The target is a nuclear transport factor 2 family protein from Ensifer aridi, possibly a single domain of it: MAIGRLAIGKARIRNLEIDNLTVRNIPGEGSFDHDAGGRSDVAMTTADVAQGYVSLCRRGEFDEAMARFFSADHVRFEPLDVREPPIEMHGMEGIRQGSREFAEQHEIHDVEVDGPFVGGMRFAVGFSIDATFTPTGRRATIRKLDVYTVQGGAIVRSEVYYSAPPLSAR

The starting design is a 71-residue minibinder: MEKITIEEALKELEEFLKEYKKKHGGKKDKYIFRYAFIFYYHQLAESDDDDDDFDDDDVDKLFDVFRKYLR

Co-folded model of the target and the binder:
Amino acid sequence: MAIGRLAIGKARIRNLEIDNLTVRNIPGEGSFDHDAGGRSDVAMTTADVAQGYVSLCRRGEFDEAMARFFSADHVRFEPLDVREPPIEMHGMEGIRQGSREFAEQHEIHDVEVDGPFVGGMRFAVGFSIDATFTPTGRRATIRKLDVYTVQGGAIVRSEVYYSAPPLSAR
Amino acid sequence: MEKITIEEALKELEEFLKEYKKKHGGKKDKYIFRYAFIFYYHQLAESDDDDDDFDDDDVDKLFDVFRKYLR
């Protein structure tokens, strides 16, 4: 029985390499194939959407990822800090504008994509963006976690959480 | 990674916001201001080690700069 070893992960699932949250040992149900009987009657599963979206993000094709997978009535939610009201963006125009403005202010040197982590009708993706803020020349790594909600084979909602060190308890 | 003090961050951010407002006629774009805040927040957090604590008062100062120019 030598199958899984050549596919990887068996070793211990560890990090490599492969960090051990791999699905091989998780009691997942895998409806991995589309139903062979029906065509186009079946929307993509949440896992299918998640993989397609992340594949494009890993190639740096963020606009294409949104164009292919975001619904026209998509809602993006960005809570930043309790000191400010959260931003909620309805529809794609504001989202595309925000992406353009981010790209105009930043020179992106690298993007690390972690995930997807799928559960129910949602998936999460981690991003680490090594960027220079071009107006001032400062460079830092921006970390965020996006949570996406899938309905009918499309991403209808995204929630964006920026990583920051814990603030001192008060 | 290059460290930055809260004073440097506030100065740089205010200069950016002043120039942005001048160039764009005072028209606000929430993404421009927000993404600049997010960047400096992360840089300050990465600079926060040893005896130089980045705390809630510093975060309030960051928000105050943006409130001065956000409309």
């Amino acid at each position: 029985m030598a199958i899984g070893r050549l596919a990887i992960g068996k070793a211990r699932i560890r990090n490599l390499e492969i960090d051990n949250l791999t699905v091989r040992n998780i009691p997942g149900e895998g409806s991995f194939d589309h139903d062979a009987g029906g065509r186009s009657d079946v929307a993509m599963t949440t896992a299918d959407v998640a993989q397609g979206y992340v594949s494009l993000c890993r190639r740096g094709e963020f606009d294409e990822a949104m164009a292919r997978f975001f619904s026209a009535d998509h809602v993006r939610f960005e809570p930043l800090d309790v000191r400010e009201p959260p931003i909620e963006m309805h529809g794609m125009e504001g989202i595309r504008q925000g992406s353009r403005e981010f790209a105009e202010q930043h020179e992106i040197h690298d993007v690390e994509v972690d995930g997807p982590f799928v559960g129910g009708m949602r998936f999460a993706v981690g991003f680490s963006i090594d960027a220079t803020f071009t107006p001032t020349g400062r460079r830092a790594t921006i970390r965020k976690l996006d949570v996406y909600t899938v309905q009918g084979g499309a991403i209808v909602r995204s929630e964006v959480y920026y990583s920051a060190p814990p603030l001192s308890a008060r | 990674m290059e460290k930055i003090t809260i004073e440097e961050a506030l100065k740089e951010l205010e200069e950016f916001l002043k120039e942005y407002k001048k160039k764009h006629g005072g028209k606000k774009d929430k993404y421009i201001f927000r993404y600049a805040f997010i960047f400096y927040y992360h840089q300050l957090a990465e600079s926060d080690d040893d005896d130089d604590d980045f705390d809630d008062d510093d975060v309030d100062k960051l928000f105050d700069v943006f409130r001065k120019y956000l409309r």

The binder's second helix lies across the target's strands and loops, reaching Leu80, Phe133, Ile142 and Tyr162. The loop before it meets the target helix bearing Glu101. The binder's N-terminus and first helix approach target Arg138, while its third helix forms salt bridges with target Arg83 and Glu84. All structures and binding effects here are computed, not measured. Each variant is built on and compared with the reference, the best design so far.

The variant p.Asp29His/p.Ile38Gln scores below the starting design. His29 removes a negative charge near target Glu101 but finds no steady partner. In the second helix, Ile38 packs against target Leu80 and Tyr162, whereas Gln38 keeps only Tyr162, and binder Glu46 loses its hydrogen bond to the backbone of target Thr141. A polar amide may suit this hydrophobic patch poorly, though neither substitution is tested alone.

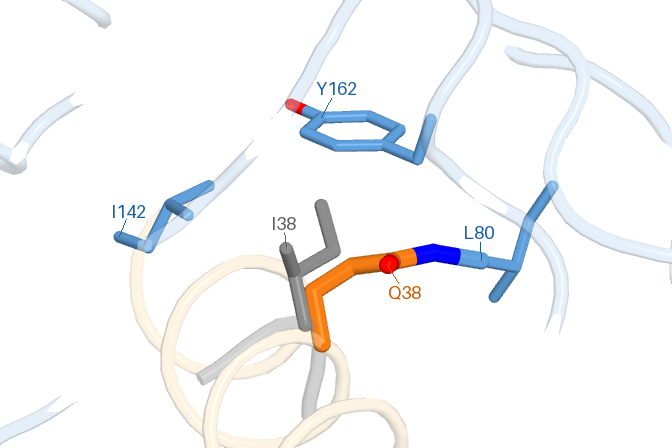
Binder p.Ile38Gln beside target Leu80, Ile142 and Tyr162, with the old side chain gray, the new one orange and target residues blue. Here and below, any dashes link polar atoms that lie close in one sampled model; the description keeps to bonds found in a majority of the models.

For p.Tyr31Leu/p.Phe37Leu/p.Gln43Glu, the predicted effect is strongly negative, and the binder cannot be placed reliably. In the reference, loop residue Tyr31 rests on target Met89 and Gly98, Phe37 on Leu80, and Gln43 on Arg138 and Ala140. Trading both rings for leucines could leave gaps, but their part cannot be separated from that of the added charge.

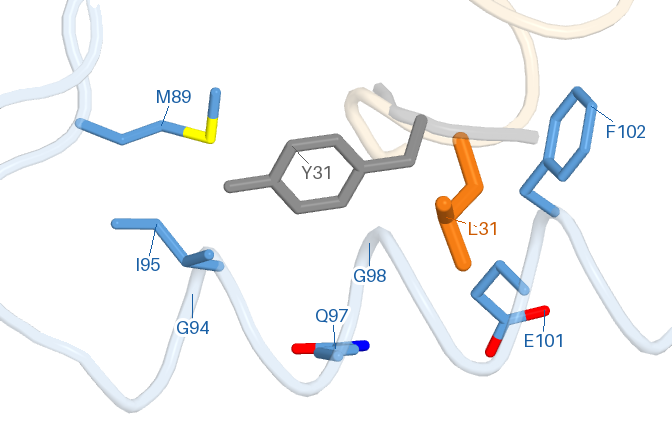
Binder p.Tyr31Leu overlaid on the reference pose, near target Met89, Gly98 and Glu101.

The pair p.Lys3Arg/p.Asp29Tyr scores above the reference. Arg3, like the lysine, only grazes target Arg138. Tyr29 puts a neutral side chain where aspartate faced the like charge of target Glu101, and the backbones of binder Tyr31 and Ile32 gain hydrogen bonds to that glutamate. Relief of repulsion may help the loop settle, although His29 also removed the charge in a variant that fell back. Both substitutions are carried forward.

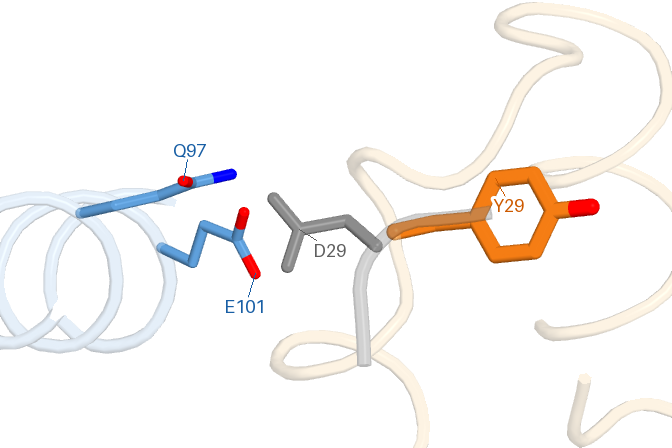
Binder p.Asp29Tyr beside target Gln97 and Glu101.

With p.Phe39Leu/p.Glu46Tyr, the design scores far below the reference and has no dependable pose. Both sites are on the second helix. Phe39 ordinarily nestles among target Phe133, Ile142 and the strand from Arg138 to Ala140, while Glu46 hydrogen-bonds to the backbone and side chain of target Thr141. Leucine may underfill the first site, and tyrosine may be too bulky for the second.

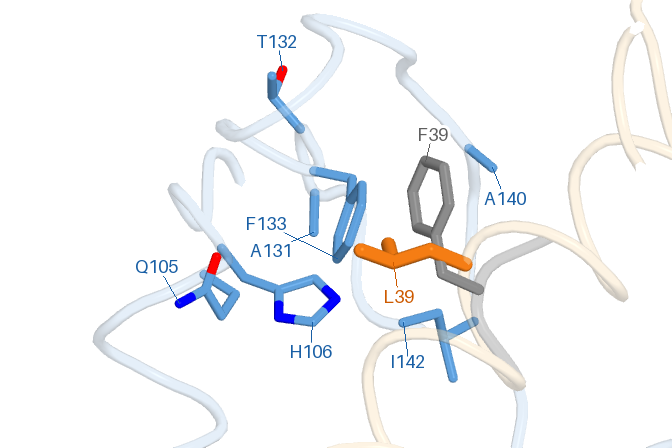
Binder p.Phe39Leu overlaid on the reference pose, near target Phe133, Ala140 and Ile142.

The predicted effect of p.Tyr31Ile/p.Tyr40Trp is strongly negative, with no reliable placement. Reference Tyr31 spreads over target Ile87, Met89 and the helix around Gly98, a surface that branched isoleucine may cover poorly. Binder Tyr40 lies against target Phe133 and Arg138 and hydrogen-bonds to Thr136. Tryptophan is larger and lacks the hydroxyl, so either change could be responsible.

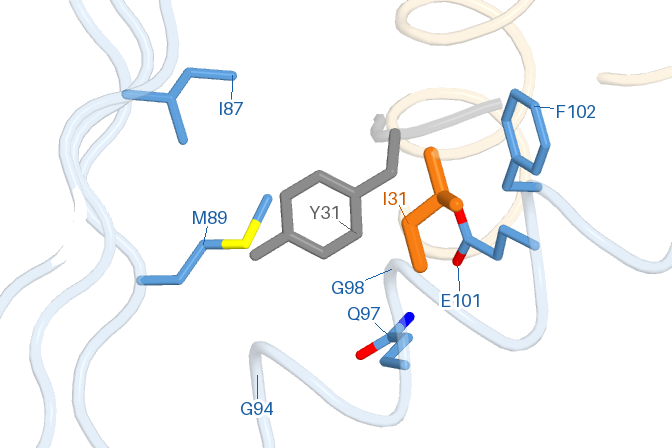
Binder p.Tyr31Ile overlaid on the reference pose, near target Ile87, Met89 and Gly98.

The variant p.Ala45Leu/p.Arg67Asn scores about level with the reference and is not retained. Ala45 rests on target Pro165, whereas Leu45 merely brushes Ser163. In the third helix, Asn67 gives up the salt bridge to target Glu84, and binder Phe63 loses touch with that residue too. The ion pair appears dispensable here, perhaps because water competes for it.

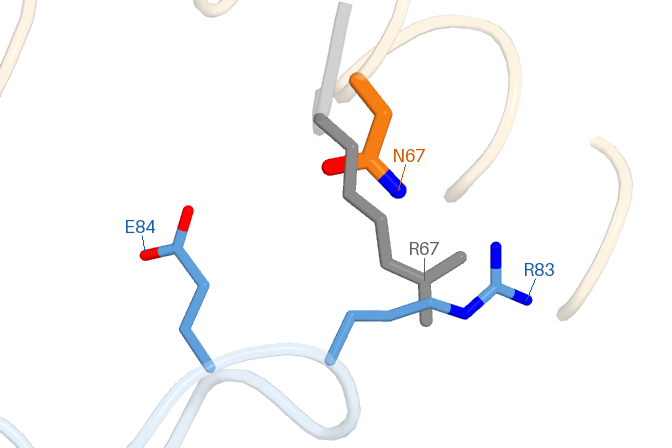
Binder p.Arg67Asn beside target Arg83 and Glu84.

The combination p.Tyr20Leu/p.Tyr35Val/p.Phe54Leu scores far below the reference, leaving the pose uncertain. Tyr35, in the second helix, normally lies against target Gly98 and Phe102. Binder Tyr20 only skims target Glu104 and Gln105, as Phe54 does Leu167. Valine has less reach and favors helices less than tyrosine, but removing three aromatic rings could also weaken the binder's own fold.

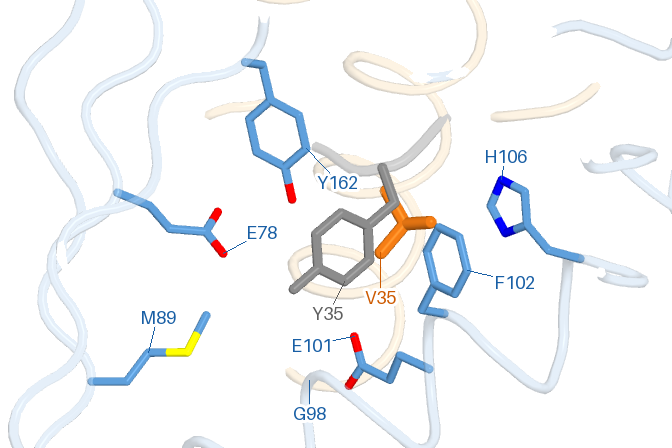
Binder p.Tyr35Val overlaid on the reference pose, near target Gly98 and Phe102.

For p.Gln43Leu/p.Asp56Glu/p.Phe63Tyr, the predicted effect is positive. Leu43 keeps the glutamine's contacts with target Arg138 and Ala140, and its nonpolar surface may better match the arginine's stem and the alanine's methyl group. Glu56 remains marginal, near target Leu167. Tyr63 retains target Arg83 and Glu84 but leaves Leu80 and Asp81. Elsewhere, binder Glu2 gains a hydrogen bond to the backbone of target Arg139, and binder His42 and Phe54 gain packing on target Tyr162 and Pro165, respectively. All three substitutions enter the reference, with their individual shares unknown.

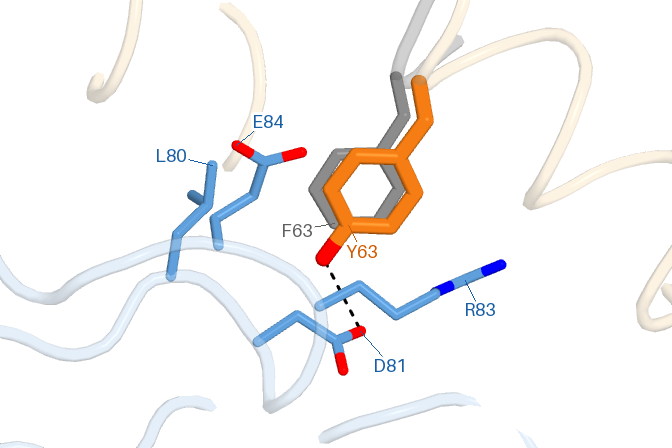
Binder p.Phe63Tyr beside target Leu80, Asp81, Arg83 and Glu84.

The predicted effect of p.Ile32Asn/p.Phe37Trp/p.Glu56Thr is roughly neutral, so the reference stands. At the start of the second helix, Asn32 preserves the isoleucine's contacts with target Glu101 and Gln105 and adds a hydrogen bond to Glu104. Trp37 covers target Leu80 as phenylalanine does, while Thr56 has no steady partner. The extra bond and larger ring bring no net gain.

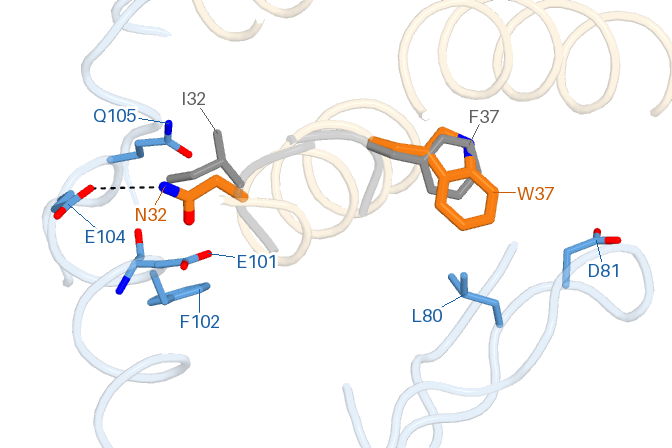
Binder p.Ile32Asn and p.Phe37Trp with target Leu80, Glu101, Glu104 and Gln105.

The pair p.Tyr40Phe/p.Glu56Asp scores far below the reference and yields no trustworthy pose. Phe40 keeps a ring that could meet target Phe133 but lacks the hydroxyl that bonds to Thr136. Glu56 hardly reaches the target, and earlier references carried aspartate there. Suspicion therefore falls on the lost hydroxyl, in keeping with the Trp40 variant, though neither isolates it.

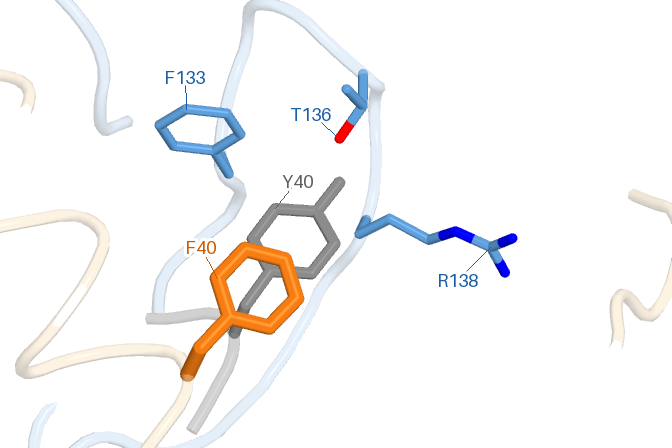
Binder p.Tyr40Phe overlaid on the reference pose, near target Phe133, Thr136 and Arg138.

The variant p.Ala36Tyr/p.Tyr63Leu scores below the reference. Where Ala36 touches only target Phe133, Tyr36 also reaches Gln105 and His106 and hydrogen-bonds to Glu101. However, binder Tyr31 slips off target Gln97 and Glu101, and Ile32 loses its backbone bond to Glu101. Leu63 keeps target Glu84 but loses Arg83. The bulk at position 36 may gain its contacts by displacing those of its neighbors.

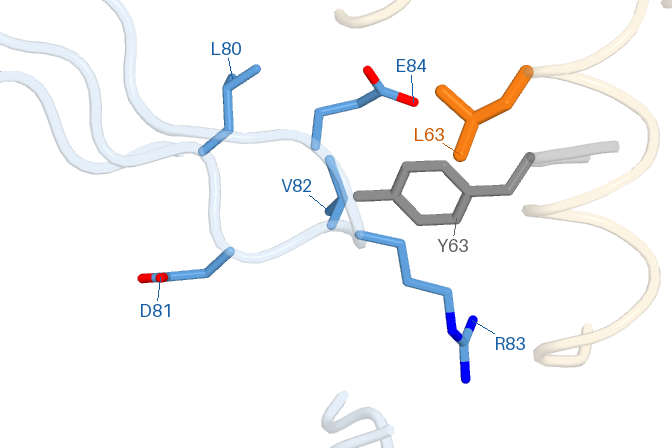
Binder p.Tyr63Leu beside target Leu80, Arg83 and Glu84.

With p.Arg3Lys/p.Tyr35Phe, the predicted effect is strongly negative, and no pose is well defined. Arg3 only grazes target Arg138, and lysine is the starting residue, which points toward position 35. Yet Tyr35 packs on target Gly98 and Phe102 with no evident hydrogen bond to the target, so the contacts do not explain why removing its hydroxyl would cost so much.

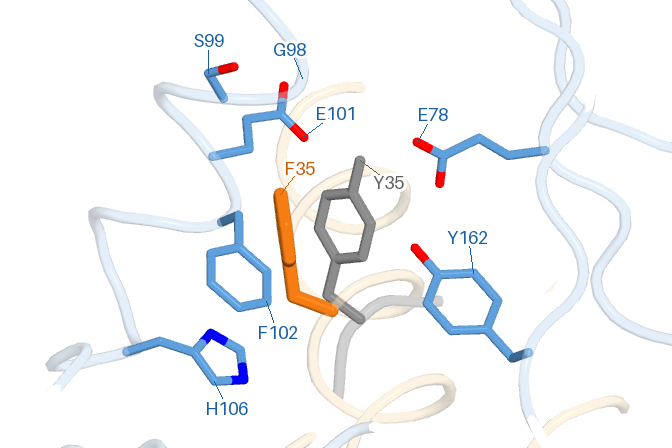
Binder p.Tyr35Phe overlaid on the reference pose, near target Glu78, Gly98 and Phe102.

The third-helix pair p.Val59Ala/p.Phe66Tyr scores above the reference. Ala59 gives up the valine's faint contact with target Arg83, and Tyr66 only brushes target Leu80, on which phenylalanine packs. Binder Glu2 also loses its bond to target Arg139. These contacts do not account for the gain, which might instead reflect alanine's preference for helices. Both substitutions are kept.

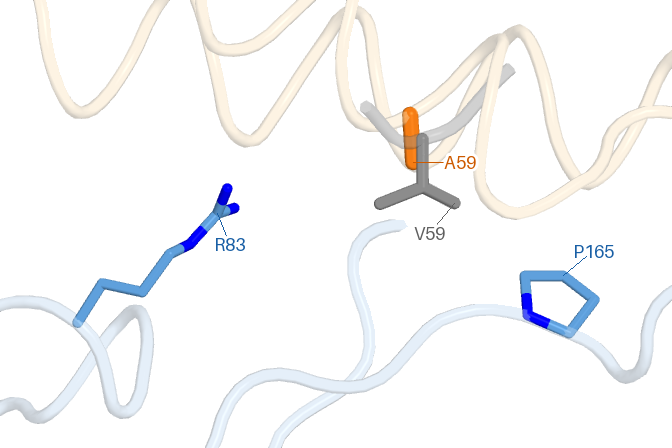
Binder p.Val59Ala beside target Arg83 and Pro165.

The variant p.Tyr29Asp/p.Tyr35Asn scores about the same as the reference, which stays in place. Asp29 restores the like charge near target Glu101, and binder Lys30 loses its backbone bond there. Asn35 exchanges the ring's packing on target Gly98 and Phe102 for glancing contacts. New hydrogen bonds from binder Glu2 and Asp60 to target Arg139 and Ser168, respectively, may compensate. Position 35 can thus do without a ring here, which leaves the Val35 and Phe35 results unexplained.

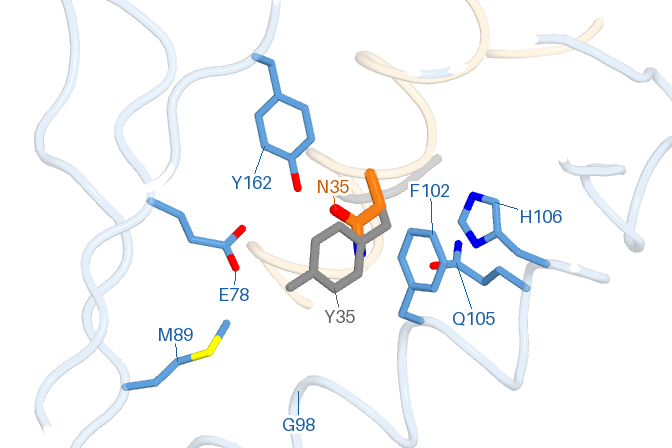
Binder p.Tyr35Asn beside target Gly98, Phe102, His106 and Tyr162.

For p.Glu12Ala/p.Ile32Arg, the predicted effect is strongly negative, and the binder adopts a different pose. Ala12 removes the first helix's salt bridge to target Arg138. Whereas Ile32 sits against target Glu101, Glu104 and Gln105, Arg32 pairs with Glu112 and Asp114. Losing one ion pair while adding a long cationic side chain may draw the binder toward this other acidic patch.

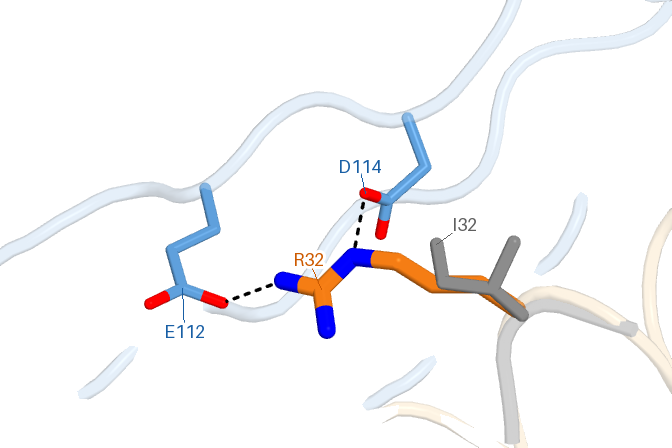
Binder p.Ile32Arg beside target Glu112 and Asp114, with the reference binder overlaid on the new pose.

The best design overall is the reference established by p.Val59Ala/p.Phe66Tyr: MERITIEEALKELEEFLKEYKKKHGGKKYKYIFRYAFIFYYHLLAESDDDDDDFDEDDADKLYDVYRKYLR

It carries p.Lys3Arg/p.Asp29Tyr/p.Gln43Leu/p.Asp56Glu/p.Val59Ala/p.Phe63Tyr/p.Phe66Tyr, scores far above the starting design and has a confidently predicted interface.

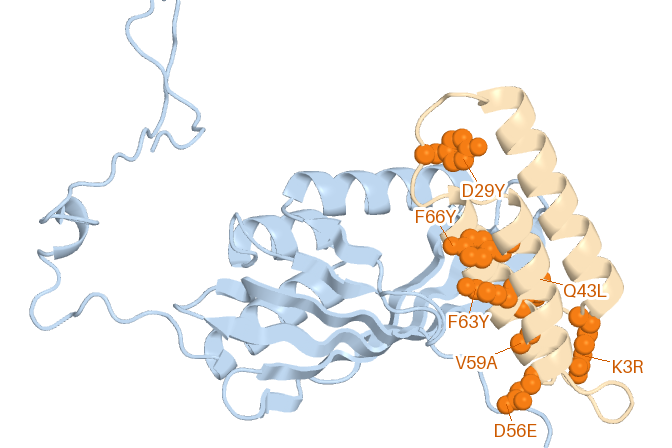
The whole final complex, with the target pale blue, the binder pale orange and side chains that differ from the start as orange spheres.

Because substitutions always come in groups, preferences at single positions are inferences. The predictions favor an interface carried by the binder's second helix and the loop before it. That means aromatic Tyr31 over target Met89 and Gly98, hydrophobic Ile38 on Leu80 and Tyr162, Phe39 between Phe133 and Ile142, and Tyr40 with its hydroxyl on Thr136. They also favor a small residue at binder position 36, an aromatic ring at 37 and leucine at 43. Polar groups complete the fit, with binder His42 bonding to the backbone of target Arg143 and Ser163, Glu46 to Thr141, and Glu2 and Glu12 pairing with Arg138.

Near target Glu101, the predictions favor leaving room for the binder's backbone hydrogen bonds. Isoleucine or asparagine serves at position 32, and tyrosine or asparagine at 35. The third helix is more forgiving, with Ala59, Tyr63 and Tyr66 in the best design and Arg67 apparently optional. The changes to avoid, on this computed evidence, are aliphatic replacements for the rings at 31 and 39, loss of the Tyr40 hydroxyl, a polar residue at 38, valine or phenylalanine at 35, bulk at 36, and arginine at 32 combined with loss of the Glu12 salt bridge.